# Editing a nanobody against a VanZ family protein

The starting design is a nanobody of 113 residues that rests its CDRs and part of its framework against a VanZ family protein from Myxococcia, mostly on the target's loops. Both the structures and the effects of the edits come from computation, with no experiment behind them.

Target sequence: MSFAVPLSLRRQAGLYLVAATWMTALAVTLYPFRFELDVAAVSRIDWRVYYPRHNDRDLVLNLLMLMPLGAGWALWRSGRATITRIALEAAAIGVGTALLIESLQIFERVRFPQLADVWRNGVGCIFGAVVVAWLVSRVRAR

Starting nanobody: QVQLQESGGGLVQPGGSLRLSCAASGTIADSYALGWYRQAPGKERELVASIRVYRSPRYAESVEGRFTISRDNVKNTLYLQMNSLKPEDTAMYYCRDFTDNSWGQGTQVTVSS

The two are predicted to dock like this:
């Protein structure tokens, strides 16, 4: 029985997943969207690459947040790039999205930008992309 | 505007402990974020600890493992438990409600032998 998703439908699903994840990540991380110049904004930035007293829940949530973004990108790129190329693209997109989010949070008084979130989101995005790219390669090899 | 009043400061020997309180005139249950700042003489005010809704508390590197922030929404009070105090912790300590941008008047903490 042919239940394999057609190539064009897989790519469209990938684009929807990228857009939905991007919009959701922005909404969740930037709510209530009250942007302002805070005289104490720099004090809210955490420059540490790792946080020694981290909550495992916060780590897991950061790793998962952009995982669908990477997965959607891999669906869009299926058949048009190697897994290595897709992973590099996902790293750039994940890190870039995380940097954008953290930079915008500087302008929100109730948000606390964290450098550690950038690599956590990036790793999650890469992981989602690699897993899906591998799965698609297995289907195509048949 | 929520009014914030700190208390619990004082003189303590190195290695000692203090617990700071920040009483609010209104509810803090609706605040997304609360925190403690400190300002030593001749230095800029720095964020010491913060507590956010549904997030783990965060601490400045210099106080990590020694200070603990907590909140009591029933009493409308923010706390800072300071353990293993050092002379460099000497400062005026302020609480802040980030949601409505309220600041307290401050309480002095002095760590001296």
């Amino acid at each position: 029985m042919s239940f394999a998703v057609p190539l064009s439908l897989r790519r469209q699903a990938g684009l929807y997943l990228v857009a939905a994840t991007w919009m959701t990540a922005l909404a969740v991380t930037l709510y209530p969207f009250r942007f302002e110049l805070d005289v104490a904004a720099v004090s809210r930035i955490d420059w540490r690459v790792y946080y020694p007293r981290h909550n495992d829940r916060d780590l897991v949530l950061n790793l998962l947040m952009l995982m669908p973004l990477g997965a959607g990108w891999a669906l869009w790129r299926s058949g048009r790039a190697t897994i290595t190329r897709i992973a590099l693209e996902a790293a750039a997109i994940g890190v870039g999205t995380a940097l954008l989010i953290e930079s915008l949070q500087i302008f929100e008084r109730v948000r606390f930008p964290q450098l550690a979130d950038v690599w956590r989101n990036g790793v999650g995005c890469i992981f989602g992309a690699v897993v899906v790219a591998w799965l698609v390669s297995r289907v195509r090899a048949r | 505007q929520v009014q914030l009043q700190e208390s619990g400061g004082g003189l303590v020997q190195p290695g000692g402990s203090l617990r700071l309180s920040c009483a609010a005139s209104g509810t803090i249950a609706d605040s997304y974020a609360l925190g403690w700042y400190r300002q030593a003489p001749g230095k800029e005010r720095e964020l010491v600890a913060s507590i956010r809704v549904y997030r783990s508390p965060r601490y400045a590197e210099s106080v990590e493992g020694r200070f603990t922030i907590s909140r009591d929404n029933v009493k409308n009070t923010l706390y800072l438990q300071m353990n293993s105090l050092k002379p460099e912790d000497t400062a005026m300590y302020y609480c802040r409600d980030f949601t409505d941008n309220s600041w307290g008047q401050g309480t002095q903490v002095t760590v001296s032998s």

Numbering runs sequentially along each chain, not by an antibody scheme. The target's Phe112 is surrounded by the binder's Ala33, Leu47, Ser50, Arg52 and Phe98. CDR3 gathers around the target's Arg109, and its Arg96 forms a salt bridge with the target's Asp38. CDR2 reaches the target's Arg48, Tyr51 and Gln114, while framework Tyr37 hydrogen-bonds to the target's Ser43.

Each variant is compared with the parent sequence, meaning the best design up to that point.

## Ala33→Lys and Asp100→Asn

With Ala33→Lys in CDR1 and Asp100→Asn in CDR3, computed binding drops sharply. Ala33 lies against the target's Phe112, whereas Asp100 only grazes the target's Arg109. The variant cannot be placed reliably, so there are no new contacts to read. A long, charged lysine may fit poorly beside the aromatic ring, but losing an acid near an arginine could also matter. Neither edit is kept.

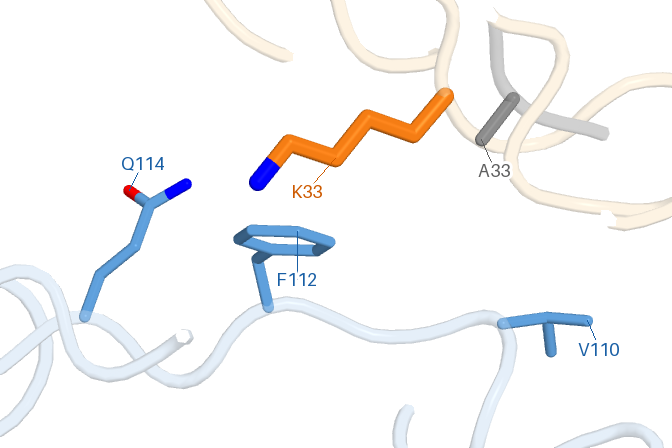
Ala33→Lys near the target's Val110, Phe112 and Gln114, with the old side chain gray, the new one orange and target residues blue. These views use one predicted model apiece and draw its polar contacts as dashes; the text follows the consensus of the predictions, so the two can differ.

## Arg52→Lys and Ser56→Gly

Pairing Arg52→Lys with Ser56→Gly, both in CDR2, makes the modelled interaction much weaker. In the parent, Arg52 packs against the target's Phe112 and Ser56 just brushes the target's Asn55. No dependable pose emerges. Lysine keeps the charge but lacks arginine's flat guanidinium group, which may matter beside a ring, though the two edits cannot be separated here. The parent stands.

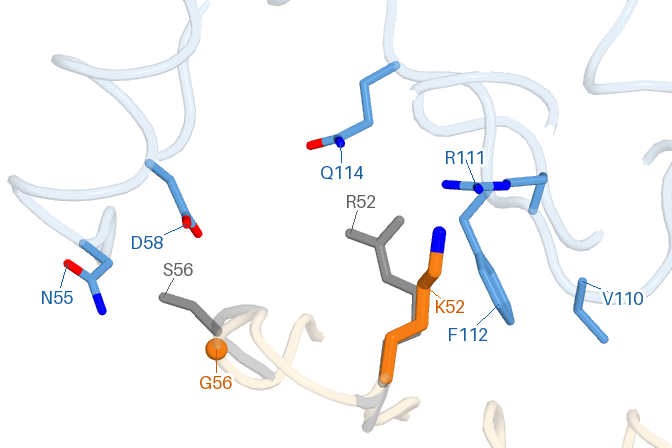
Arg52→Lys and Ser56→Gly laid onto the parent's pose, with target residues including Asn55, Asp58 and Phe112.

## Arg58→Phe

Arg58→Phe in CDR2 raises computed binding. The arginine lies on the target's Tyr51 and hydrogen-bonds to its Gln114, while the phenylalanine packs against the target's Asp46 instead. Other binder residues gain too: Tyr32 reaches the target's Pro32, Arg52 takes up a hydrogen bond to Gln114, and Arg55 forms a salt bridge with the target's Asp117. A ring is no obvious partner for an aspartate, so the benefit probably comes from how the surrounding loops settle. This variant becomes the parent sequence.

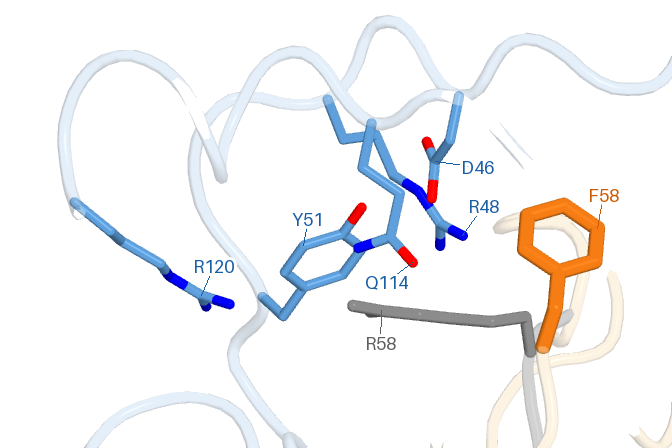
Arg58→Phe among target residues including Asp46, Tyr51 and Gln114.

## Tyr54→Phe and Thr99→Tyr

The modelled interaction gets weaker when Tyr54→Phe in CDR2 is combined with Thr99→Tyr in CDR3. Tyr54 rests on the target's Arg111, but Phe54 finds no lasting partner in this variant. Tyr99 retains threonine's backbone hydrogen bond to the target's Arg109, packs against its Pro32, Arg34 and Val110, and hydrogen-bonds to Arg34. Those additions bring no net benefit, and this variant alone cannot say which edit is responsible. The pair is set aside.

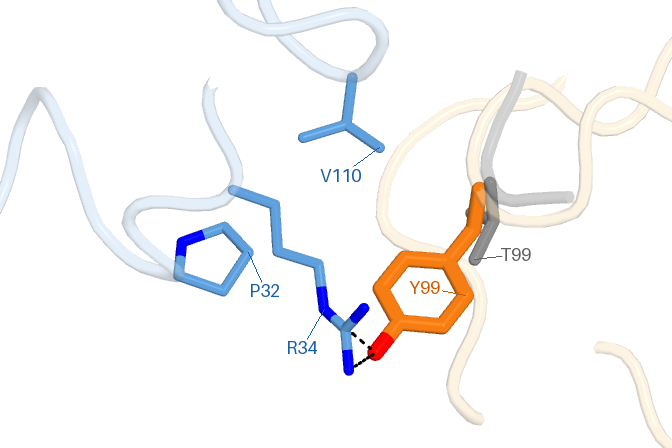
Thr99→Tyr beside the target's Pro32, Arg34 and Val110.

## Tyr32→Leu and Arg96→Asn

Tyr32→Leu in CDR1, together with Arg96→Asn in CDR3, lowers computed binding. Leucine still covers the target's Pro32 and Val110 but no longer reaches its Tyr31. Asn96 gives up both the salt bridge to the target's Asp38 and the packing against its Arg109. Elsewhere, the binder's Ala33, Phe98 and Thr99 lose their respective contacts with the target's Phe112, Arg44 and Arg109. Either shorter side chain could be loosening the interface, and neither is retained.

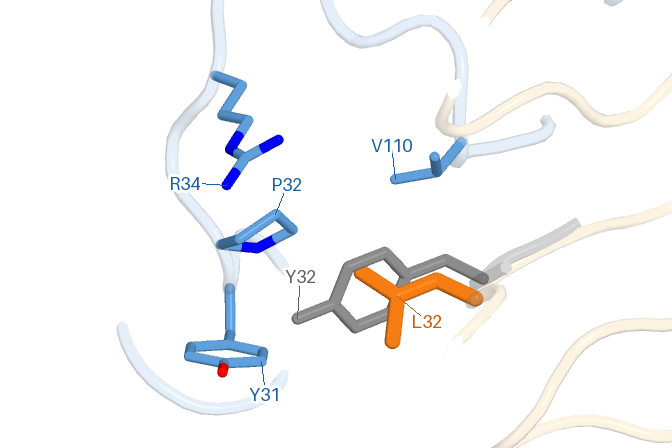
Tyr32→Leu with the target's Tyr31, Pro32, Arg34 and Val110.

## Thr99→Tyr

On its own, Thr99→Tyr weakens the modelled interaction. The backbone bond to the target's Arg109 survives, and the tyrosine adds hydrogen bonds to the target's Arg34 and packing on Arg34 and Val110. However, the binder's Tyr32 loses the target's Pro32, and Ala33 loses Val110. The large ring seems to compete with CDR1 for the same patch, which could also account for the earlier result with Tyr54→Phe. Threonine stays.

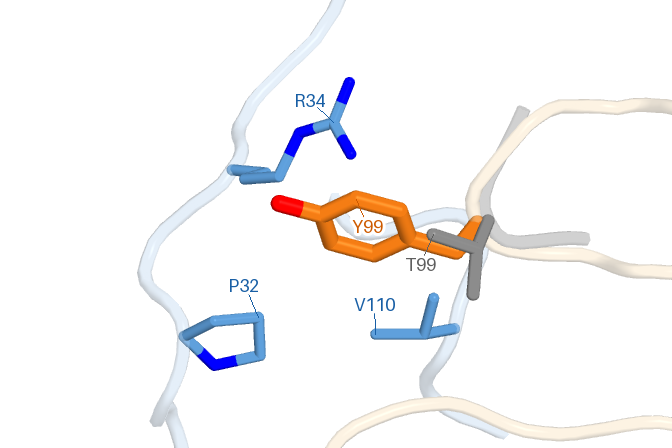
Thr99→Tyr as a single edit, with the target's Pro32, Arg34 and Val110.

## Arg52→Asn and Ser56→Gly

Computed binding goes up with Arg52→Asn and Ser56→Gly. Asn52 still packs on the target's Phe112, although arginine's hydrogen bond to Gln114 is gone. Gly56 keeps the backbone bond to the target's Asp58 while giving up serine's side-chain bond to it and the packing on the target's Asn55.

These losses do not explain a gain. Perhaps a compact, neutral residue and a flexible glycine let CDR2 sit more comfortably. Glycine also appeared in the Lys52 variant, so its effect evidently depends on context, which differs here at both 52 and 58. Both edits enter the parent sequence.

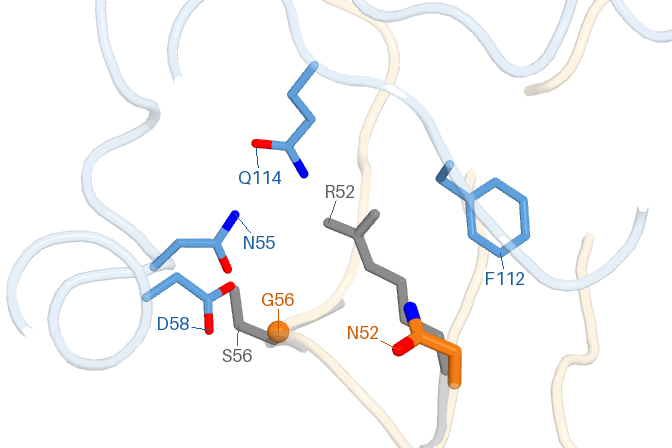
Ser56→Gly and Arg52→Asn with the target's Asn55, Asp58, Phe112 and Gln114.

## Tyr54→Val

After Tyr54→Val, the modelled interaction is far weaker. Tyrosine lies against the target's Arg111, whereas valine makes only glancing contact with that residue and the target's Arg57. The binder's Thr99 also loses a backbone hydrogen bond to the target's Arg34. A short, branched side chain probably cannot replace the broad face that a ring offers to arginine. The edit is dropped.

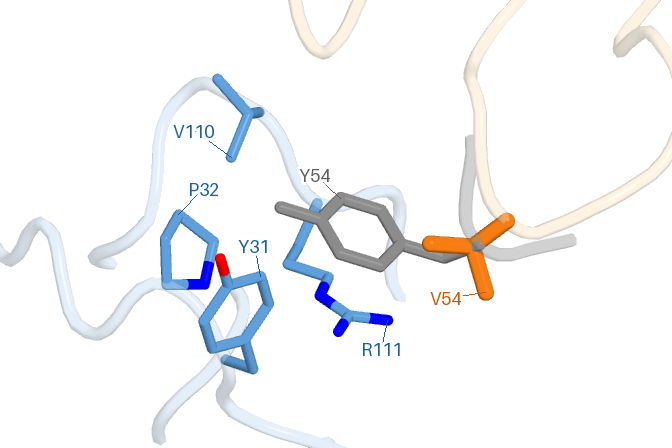
Tyr54→Val near the target's Tyr31, Pro32, Val110 and Arg111.

## Arg55→Ser

Arg55→Ser in CDR2 brings computed binding down. The arginine forms salt bridges with the target's Asp58 and Asp117, both on helices, and hydrogen-bonds to its Gln114. Serine only skims the target's Arg57 and Asp58. It has neither the reach nor the charge to engage this acidic pair, the likely reason for the loss. Arg55 remains.

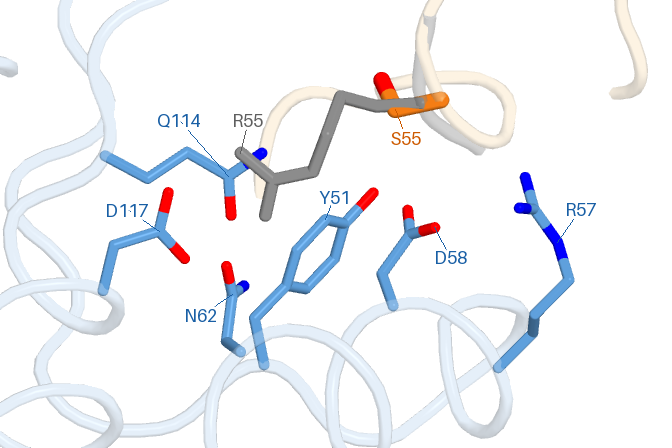
Arg55→Ser with target residues including Asp58, Gln114 and Asp117.

## Gly56→Ser

The reversion Gly56→Ser causes a large fall in computed binding. Glycine's backbone hydrogen-bonds to the target's Asp58, while the serine variant yields no trustworthy pose. Serine was accommodated alongside Arg52, so this looks like a requirement of the loop carrying Asn52, perhaps for close approach or a backbone shape that glycine adopts easily. The parent keeps its glycine.

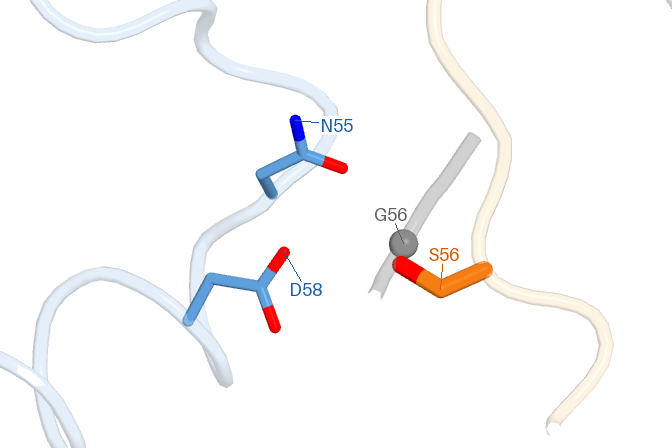
Gly56→Ser laid onto the parent's pose, beside the target's Asn55 and Asp58.

## Phe58→Lys

With Phe58→Lys, the modelled interaction weakens greatly. Phenylalanine packs against the target's Asp46, and although lysine might seem a natural partner for that acid, the complex no longer settles into a convincing arrangement. Taken with the earlier arginine, this suggests that a neutral ring supports the loop better than a flexible, positive side chain. Phe58 is retained.

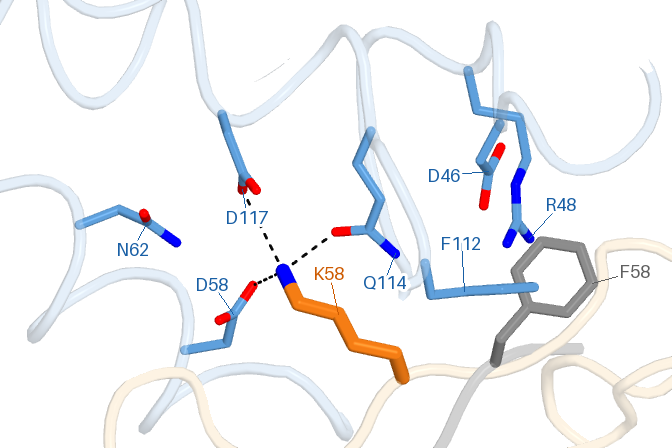
Phe58→Lys among target residues including Asp46, Arg48 and Asp58.

## Arg96→Ser and Asn101→Arg

Two CDR3 edits, Arg96→Ser and Asn101→Arg, send computed binding steeply down. Ser96 has no stable partner, so the salt bridge to the target's Asp38 disappears. Arg101 preserves asparagine's packing on the target's Arg109 and pairs with its Glu36, but also places a positive charge beside Arg109. The binder's Tyr37 and Leu47 lose the target's Ser43, and Phe98 loses Arg44. The new salt bridge apparently cannot stand in for the old one, though neither edit is isolated. Both are discarded.

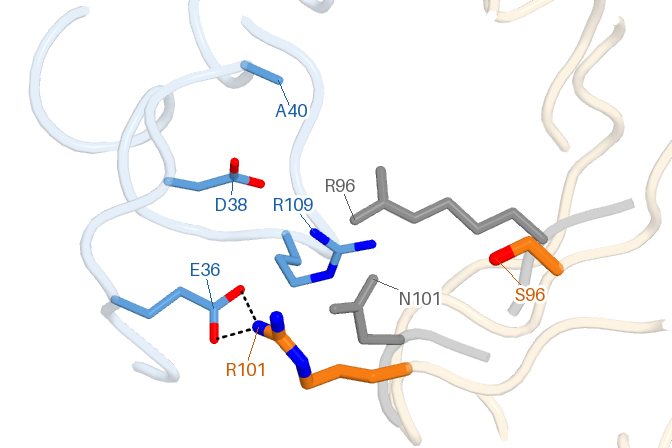
Arg96→Ser and Asn101→Arg with the target's Glu36, Asp38, Ala40 and Arg109.

## Pro57→Thr

Pro57→Thr in CDR2 leaves the modelled interaction much weaker. The proline has no persistent target contact in the parent, and the variant's pose is uncertain, so contacts offer no explanation. Proline restricts the backbone and may hold the loop in shape between Gly56 and Phe58. It stays in place.

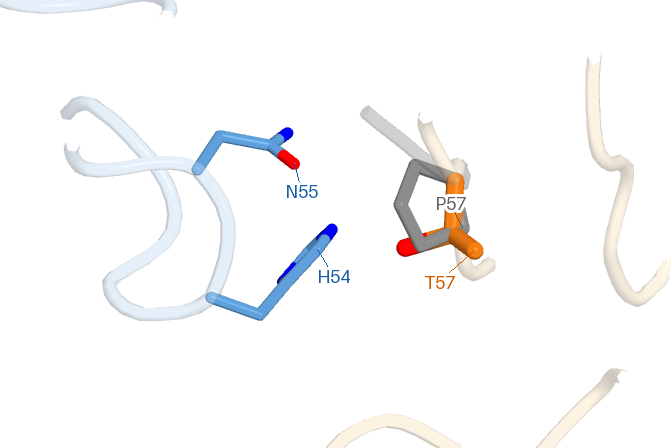
Pro57→Thr laid onto the parent's pose, near the target's His54 and Asn55.

## Tyr54→Phe

As a single edit, Tyr54→Phe strengthens the modelled interaction. The ring keeps its contact with the target's Arg111 and now also packs on its Tyr31 and Pro32, while the binder's Tyr32 gains a hydrogen bond to Tyr31. Removing the hydroxyl plausibly lets the ring settle into this largely nonpolar patch. The same edit behaved differently alongside Tyr99, before positions 52 and 56 changed, so its surroundings seem to matter. Phe54 joins the parent sequence.

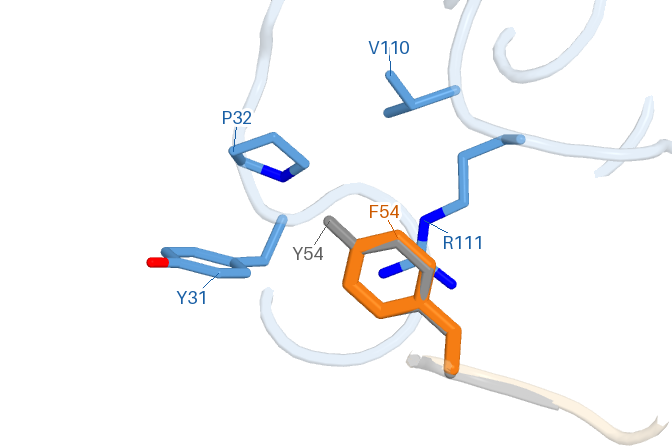
Tyr54→Phe with the target's Tyr31, Pro32, Val110 and Arg111.

## Tyr32→Asn

Tyr32→Asn cuts computed binding substantially. Tyrosine hydrogen-bonds to the target's Tyr31 and packs across Tyr31, Pro32 and Val110, whereas asparagine holds none of them. The binder's Ala33, Phe54 and Phe98 also lose the target's Phe112, Pro32 and Val110, respectively. A new salt bridge from framework Glu64 to the target's Arg53 does not compensate. The ring appears to support a whole cluster of contacts, and the parent is unchanged.

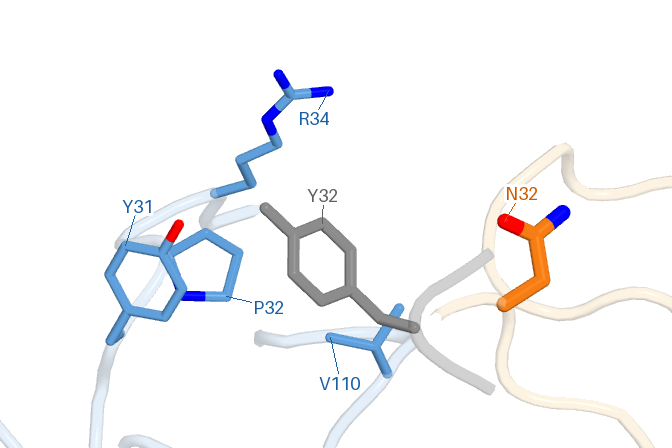
Tyr32→Asn with the target's Tyr31, Pro32, Arg34 and Val110.

## The resulting design

The best design carries Arg52→Asn, Tyr54→Phe, Ser56→Gly and Arg58→Phe, all in CDR2. Its computed binding is far above that of the start, and its interface is predicted with confidence.

Final nanobody: QVQLQESGGGLVQPGGSLRLSCAASGTIADSYALGWYRQAPGKERELVASINVFRGPFYAESVEGRFTISRDNVKNTLYLQMNSLKPEDTAMYYCRDFTDNSWGQGTQVTVSS

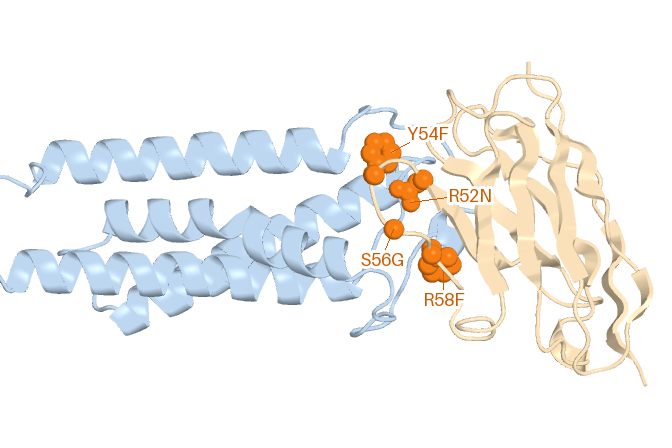
The whole final complex, with the target pale blue, the binder pale orange and side chains that differ from the start as orange spheres.

## What this target wants from a binder

The predictions favor aromatic rings at binder positions 32 and 54, with tyrosine and phenylalanine together covering the target's Tyr31, Pro32, Val110 and Arg111. The target's Phe112 stays enclosed by the binder's Ala33, Leu47, Ser50, Asn52 and Phe98, although these contributions are not tested singly.

Positive charge is favored at particular sites: binder Arg55 against the target's Asp58 and Asp117 and, on the evidence of paired edits only, binder Arg96 against the target's Asp38. The rest of CDR2 does best with Asn52 accompanied by Gly56, followed by Pro57 and Phe58. At binder position 99, threonine provides backbone bonds to the target's Arg34 and Arg109 without apparently crowding CDR1.

The models argue against small replacements for the rings at 32 and 54, shortening either arginine, lysine at 58 and possibly at 33 or 52, and disturbing the glycine–proline pair. They also disfavor tyrosine at 99, whose added contacts come at the expense of its neighbours.